# A nanobody against ribosomal protein eL31

The nanobody covers a surface of the TACK group large ribosomal subunit protein eL31 where β-strands meet helices. Arginines and a lysine make this surface strongly basic, and among them lie a phenylalanine and a patch of aliphatic side chains.

Target sequence: MAEERKIFLRLGRIVREKYPRRRRAAGEVRTIRRIVARIMKIDQEKVKIDPLLNEIIWSRGNNPPRRLRISVEYDEEEGLATVKPLFE

Starting nanobody (VHH, 124 residues): QVQLVESGGGLVQAGDSLRVSCAGSGFFNRMNTLGWFRQAPGKEREFVASIEDDGRTDYADSVRGRFTISRDNAESMMYLQMNSLKPEDTAVYYCAAGNGDYYVIGEAEYWDYWGQGTQVTVSS

Computed backbone of the complex, before any changes:
């Protein structure tokens, strides 16, 4: 049984303060995982980043988006949260 | 510190329009996100609309196309224009503000500052 939560993320400052330029795309993925895990109250390893979201984050190399809207779908049976881009 | 005060609520008939306002003080103009929630008797507070500091807006499905959120940073005001009002829109309307790095759309827990609310009643 899946429930969707929509999240607005301001990632620019967090990522640029914590990660050097060459690691910012990977750092953004880690930051999203950490935030989602906190919101869903699950371990970070239970957070799955959808391939399309990963492509968006990496589309400009190590210059990832400063703001993102995401959809998080939680599967109670598997205990997994899937993170997808939210287009609207 | 931010203080928020709503005004403009009242009793209207179905189909009418009404504009509610939120006056802010303190760091209001520097808040990342402003928004409106509402609470009907016996129900949980629900999201209505939000506006970011860059002007992006979001709306609950139940009000999309009927309500318009706006902000005026020069006057430290936020507005909610409510058109085509229905009895189901009857609620206390709260303005809210947040400066966090994220928020869950529709969930009040992620908002830092709240007003006292203004009553909107829509009769059939």
């Amino acid at each position: 049984m899946a429930e969707e939560r929509k999240i607005f993320l301001r990632l620019g400052r967090i990522v640029r303060e914590k990660y050097p330029r060459r690691r910012r795309a990977a750092g953004e993925v880690r930051t999203i995982r950490r935030i989602v895990a906190r919101i869903m109250k699950i371990d970070q390893e239970k957070v799955k980043i959808d391939p399309l979201l990963n492509e968006i984050i990496w589309s400009r190399g190590n210059n990832p988006p400063r703001r993102l809207r995401i959809s998080v779908e939680y599967d109670e049976e598997e205990g997994l949260a899937t993170v997808k881009p939210l287009f609207e | 510190q931010v203080q928020l005060v709503e005004s403009g609520g009242g009793l209207v008939q179905a189909g009418d329009s009404l504009r509610v306002s939120c006056a802010g003080s303190g760091f209001f103009n520097r808040m990342n996100t402003l928004g409106w929630f509402r609470q009907a008797p016996g129900k949980e507070r629900e999201f209505v609309a939000s506006i970011e500091d860059d002007g992006r807006t979001d709306y609950a499905d139940s009000v999309r196309g009927r309500f318009t959120i706006s902000r005026d940073n020069a006057e430290s005001m936020m507005y909610l224009q409510m058109n085509s009002l229905k009895p189901e829109d009857t609620a206390v309307y709260y303005c809210a503000a947040g400066n966090g790095d994220y928020y869950v759309i529709g969930e009040a827990e992620y908002w830092d500052y709240w007003g006292q609310g203004t009553q909107v009643t829509v009769s059939s």

Numbering is sequential along each chain and follows no antibody scheme. All structures and binding effects here are computed predictions, not measurements.

In the starting model, the binder's CDR3 pairs backbone to backbone with target K6, F8 and R10. CDR2 faces target F8, R10, R67 and R69, while CDR1 reaches target R10. Each round changes the current lead, the best design so far.

## CDR2 and the basic strand surface

Round 1 sets E52T against the starting design, and predicted binding is stronger. Binder E52 rests on target F8 and forms a salt bridge with target R10. Threonine keeps the ring contact and gives up the bridge, while binder R56 gains a hydrogen bond to the backbone of target E88. A compact, neutral side chain may fit beside the ring well enough to outweigh the lost charge pair. E52T is carried forward.

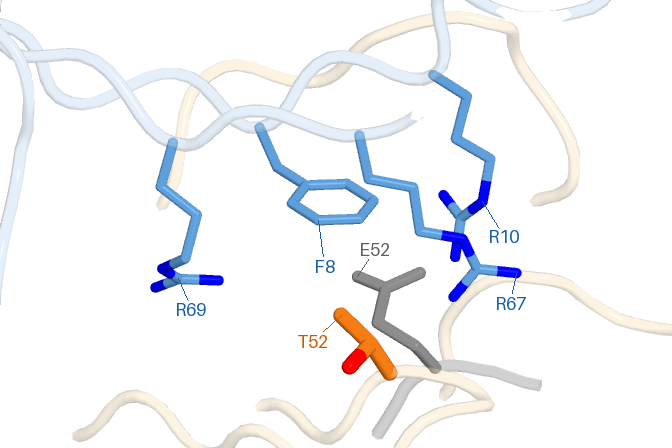
E52T with target F8, R10, R67 and R69, showing the old side chain in gray, the new one in orange and target residues in blue. Each close-up shows one of several predicted models, with close polar atoms joined by dashes; the discussion ignores those that don't recur across predictions.

Upon R56G in round 2, the complex is predicted to form less readily. Binder R56 sits close to the like charge of target R69, but also donates the hydrogen bond to target E88. Glycine removes both and only grazes target R69. Relieving the repulsion apparently does not repay the loss, and R56 stays.

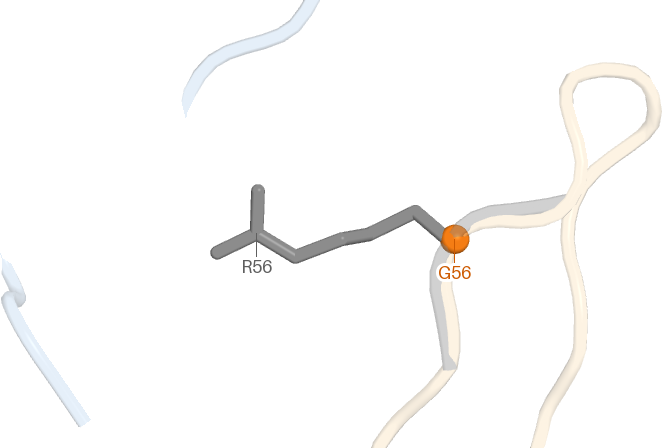
R56G, with the old binder laid onto the new pose and no target residue close enough to draw.

Adding D58G and G100T in round 3 should make binding far weaker. In the current lead, binder D58 forms a salt bridge with target R69, and G100 in CDR3 brushes target R10. The variant cannot be placed reliably on the target, so its contacts are unknown. Either the lost charge or the branched side chain replacing glycine could be responsible.

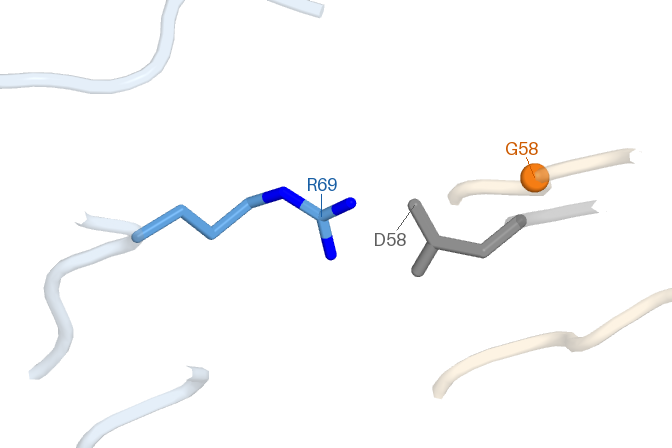
D58G beside target R69.

Round 4 pairs L34M with R56S, and the binder is likely looser than the current lead. Position 34 in CDR1 makes no lasting target contact as either residue, and serine at 56 loses the bond to target E88. Around target R10, binder T33 loses its hydrogen bond and N32 exchanges a backbone hydrogen bond for a different one. The effects of the two changes cannot be separated.

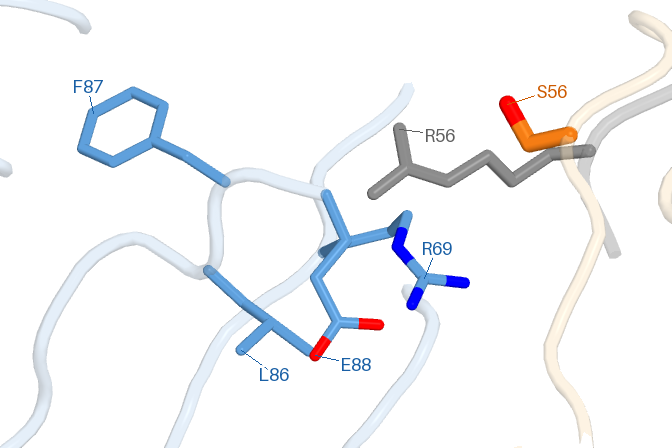
R56S with target R69, L86, F87 and E88.

## Around target R10 and R69

With N32E in place in round 5, the target is predicted to be engaged far worse than by the current lead. Binder N32 in CDR1 lies against target R10 and shares a backbone hydrogen bond with it. The glutamate variant yields no trustworthy arrangement. An acid near arginine looks attractive, but the longer, charged side chain may not fit here, where binder D53 already pairs with that arginine.

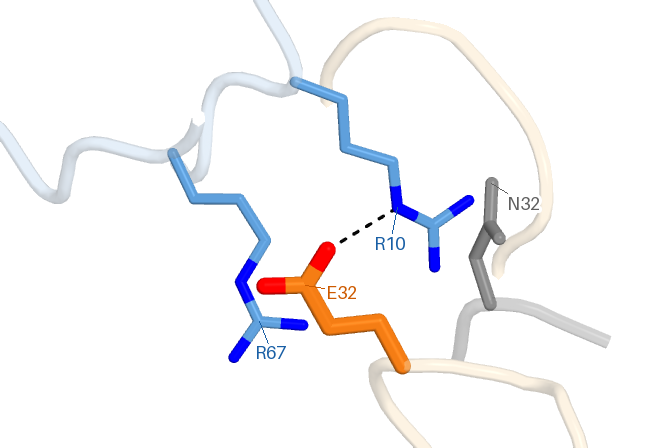
N32E with target R10 and R67.

Round 6 compares R56F with the current lead, and computed binding is weaker. Phenylalanine lies against target R69, a reasonable partner for an aromatic ring, and the charge repulsion disappears. The ring cannot donate a hydrogen bond to target E88, however, and the new contact seems too little compensation.

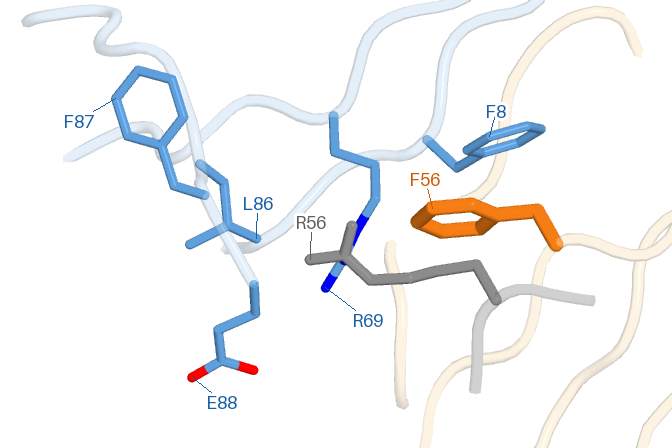
R56F with target F8, R69, L86, F87 and E88.

Upon G100E in round 7, the complex is expected to form far less readily. Binder G100 only skims target R10, yet its replacement leaves no dependable model of the complex. So light a contact does not explain the loss. Glycine may permit a backbone turn or a close fit that CDR3 needs to reach the target strand.

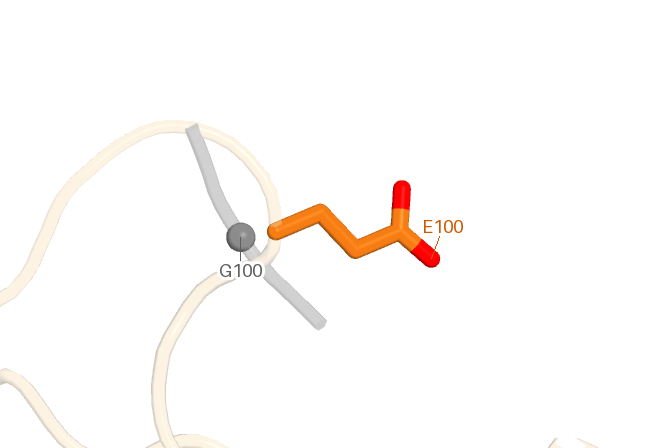
G100E, with no target residue near enough to show.

## CDR3 along the target strand

Adding R56S and Y103F in round 8 should weaken binding. Like tyrosine, phenylalanine at binder position 103 lies against target F8 and keeps the hydrogen bond between their backbones. Serine at 56 again has no stable contact with the target. The visible loss is thus in CDR2, and the current lead still carries only E52T.

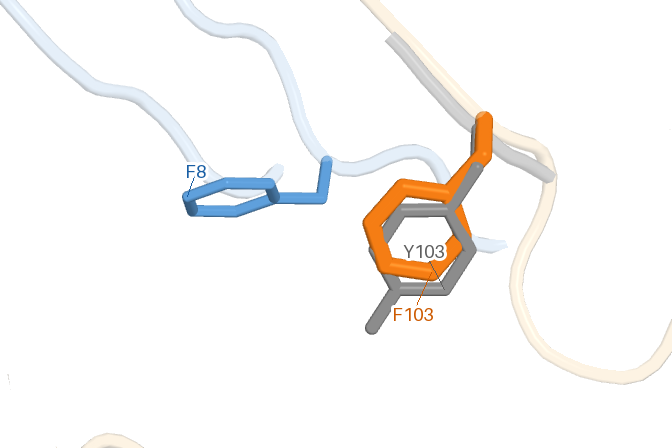
Y103F beside target F8.

Round 9 combines R56G with Y103F, and the binder is likely tighter than the current lead. Binder G56 grazes target R69, F103 preserves the contacts with target F8, and G100 gains a backbone hydrogen bond to target R10.

Since R56G alone is unfavorable, removing the hydroxyl at 103 appears to help when 56 is glycine. Comparison with round 8 also favors glycine over serine when F103 is present. A small shift in how the loops settle could explain this dependence. Both changes are carried forward.

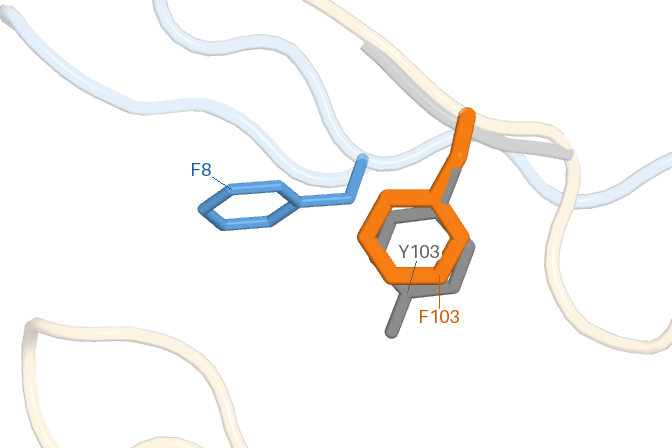
Y103F and the neighboring target F8.

With L34M and G100N in place in round 10, modelled engagement is far worse than for the current lead. Binder position 34 remains out of steady contact. Asparagine at 100 loses the backbone hydrogen bond to target R10, and binder F103 no longer rests against target F8. This fits a disturbed CDR3, as inferred in round 7, though L34M may contribute.

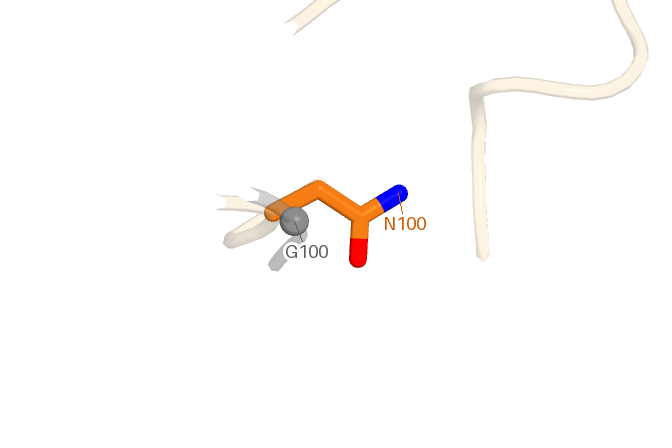
G100N, with no target residue within drawing range.

Round 11 sets D53S, G56N and V104I against the current lead, and predicted binding is far weaker. Binder D53 normally forms salt bridges with target R10 and R67, G56 lightly meets target R69, and V104 nestles against target R5 and I39. No reliable placement emerges for the variant. Losing the acid is a plausible cause, but so is extra bulk at either other position.

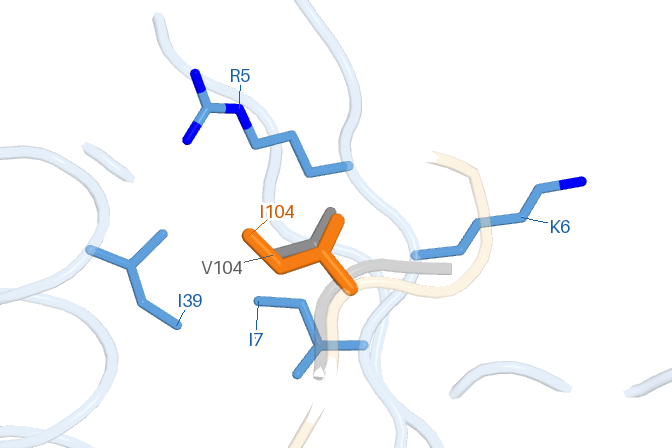
V104I with target R5, K6, I7 and I39.

Upon I105E in round 12, the complex is predicted to form far less readily. Binder I105 pairs its backbone with target K6 and leans against that residue. Glutamate could in principle attract the lysine, but the model finds no convincing bound arrangement. A β-branched, nonpolar residue probably suits this site because it favors a strand conformation and can cover the lysine's hydrocarbon stem.

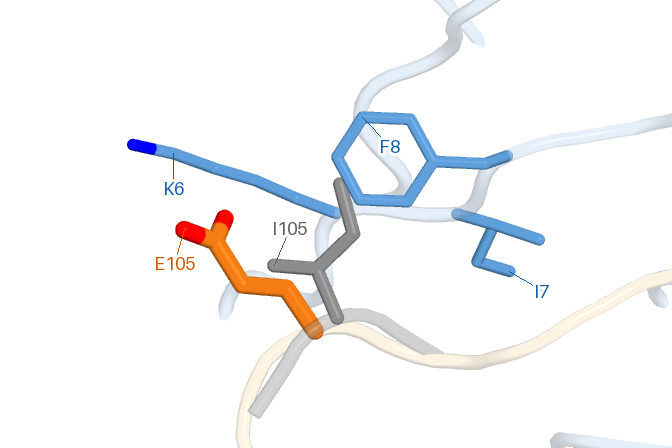
I105E with target K6, I7 and F8.

## CDR1, CDR3 and their shared surface

Adding F28D, N29F and G98N in round 13 should make binding tighter. Binder positions 28 and 29 in CDR1 have no persistent target contact before or after, while N98 in CDR3 just reaches target R10. Binder M31 and N99 gain backbone hydrogen bonds to that arginine, as N32 gives up its own bond and close packing. The benefit looks indirect, perhaps through reshaped loops, and no single change can be credited. All three are carried forward.

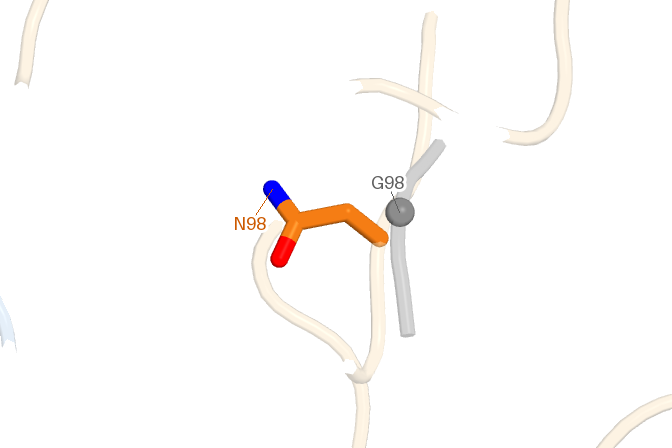
G98N, with no target residue close enough to appear.

Round 14 introduces G56S and G100N, and the binder is likely looser than the current lead. Serine loses the faint contact with target R69. Binder N100 makes a backbone hydrogen bond to target R10, but N99 loses its own, so the bond is effectively just moved. The result agrees with earlier hints favoring glycine at both sites, without isolating either.

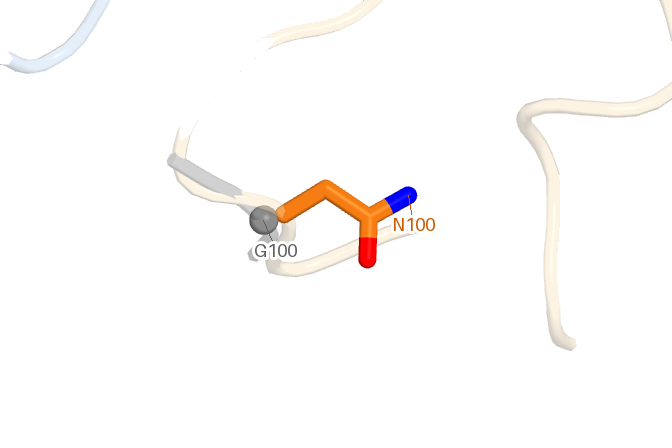
G100N, shown without target residues because none is near enough.

With D53Y, F103L and I105V in place in round 15, predicted engagement is worse than for the current lead. Tyrosine lies against target R10 and R67 but cannot replace the salt bridges. Binder L103 and V105 retain the strand pairing and side-chain contacts, and valine also reaches target F8.

Elsewhere, binder D58 pairs with target K6, binder R64 approaches that like charge, and the backbone bond to target R10 passes from N99 to N98. Packing is lost between binder D54 and target R67, and between binder Y102 and target L9. The missing acid is one suspect among several.

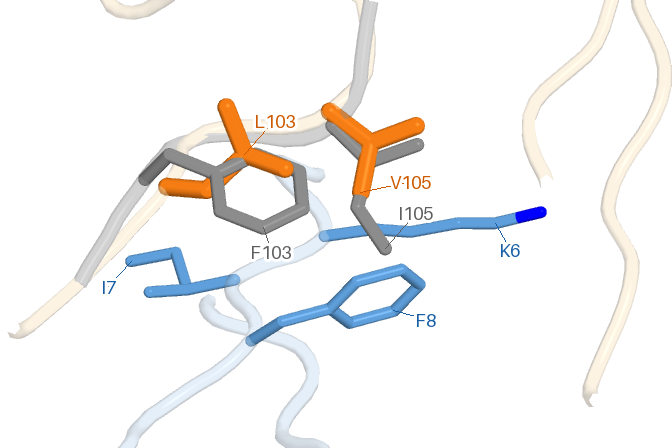
I105V and F103L with target K6, I7 and F8.

Round 16 compares N32F, D101R and Y102F with the current lead, and computed binding is weaker. Binder position 32 still only brushes target R10, and F102 keeps the hydrophobic contacts with target L9, I35 and I39. Arginine at 101 retains the backbone pairing with target R10 and contact with target I14, but forfeits the salt bridge to target R13. Binder M31 and N99 also lose their bonds to target R10. Charge reversal may drive the decline, though it is not tested alone.

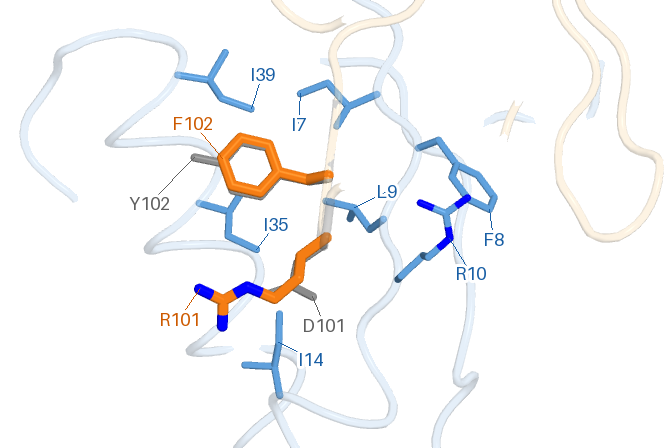
Y102F and D101R with target I7, F8, L9, R10, I14, I35 and I39.

## The CDR2 aspartates

Upon D54S in round 17, the complex is expected to form far less readily. In the current lead, binder D54 rests against target R67 and forms a salt bridge with target R69. Serine keeps only a glancing contact with target R67. Binder N99 also loses its bond to target R10, and binder R64 nears the like charge of target K6. This single change suggests that a carboxylate beside these arginines helps position the whole binder.

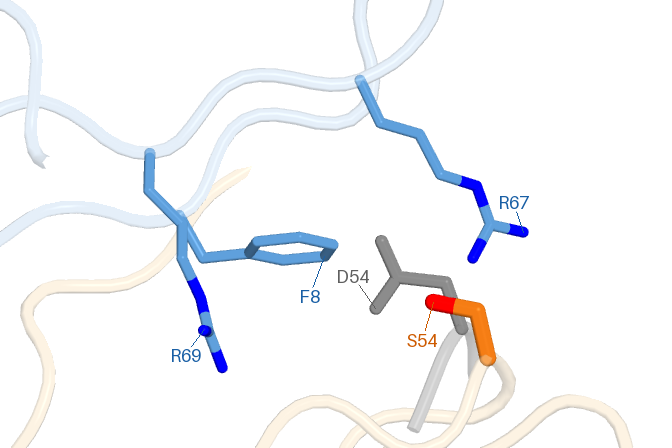
D54S with target F8, R67 and R69.

Adding D53G and D54N in round 18 should make binding far weaker. Glycine abandons the salt bridges to target R10 and R67. Asparagine, similar in shape to aspartate but neutral, loses the bridge to target R69 and scarcely meets target R67. Binder N98 gains a backbone bond to target R10 while M31 and N99 lose theirs, and binder R64 again approaches target K6. Lost charge complementarity is the simplest reading, and neither change is kept.

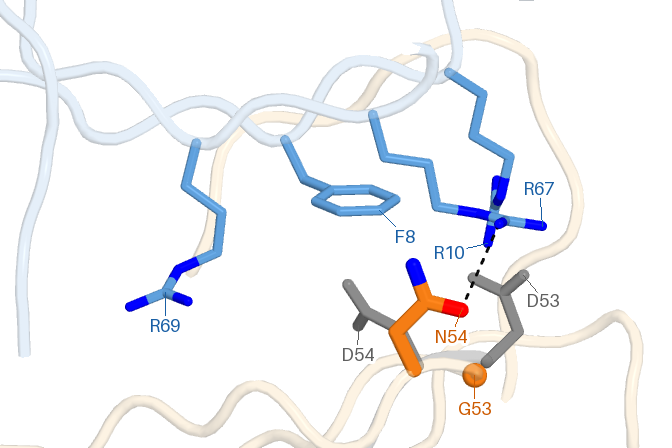
D54N and D53G with target F8, R10, R67 and R69.

## The whole interface

The best design comes from round 13 and carries F28D, N29F, E52T, R56G, G98N and Y103F. It is predicted to bind far better than the start, and its interface is modelled with confidence.

Final sequence: QVQLVESGGGLVQAGDSLRVSCAGSGFDFRMNTLGWFRQAPGKEREFVASITDDGGTDYADSVRGRFTISRDNAESMMYLQMNSLKPEDTAVYYCAANNGDYFVIGEAEYWDYWGQGTQVTVSS

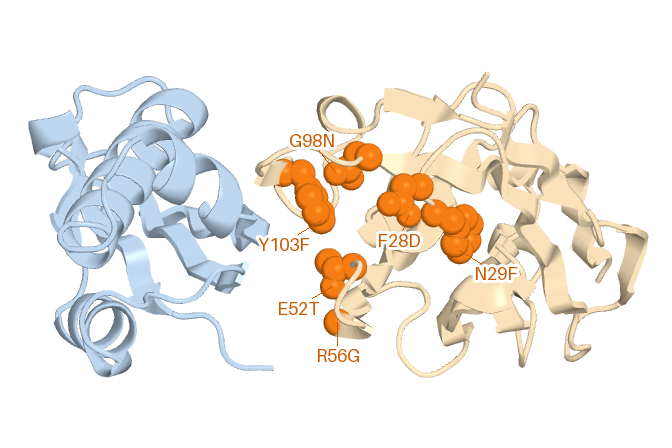
The final complex, with the target in pale blue, the binder in pale orange and side chains that differ from the start as orange spheres.

The predictions favor a CDR3 that pairs with the target strand, joining the backbones of binder D101, F103 and I105 to target R10, F8 and K6. Aromatic or aliphatic side chains suit binder positions 102 to 105: Y102 covers target L9, I35 and I39, F103 meets target F8, V104 meets target R5 and I39, and I105 lies along target K6.

Around this core, the favored design places acids at particular sites. Binder D53 pairs with target R10 and R67, D54 with target R69, D101 with target R13, and the untested E107 with target R5. The evidence is most direct for D54. At binder position 52, threonine is preferred to glutamate, touching target F8 and hydrogen bonding to target R69. Binder M31, T33 and N99 add hydrogen bonds around target R10.

The predictions also favor glycine at binder position 100, and at 56 when F103 accompanies it. They argue against neutralizing the CDR2 aspartates, and against adding acids merely because the target is basic: glutamate at binder position 32, 100 or 105 sharply weakens predicted binding.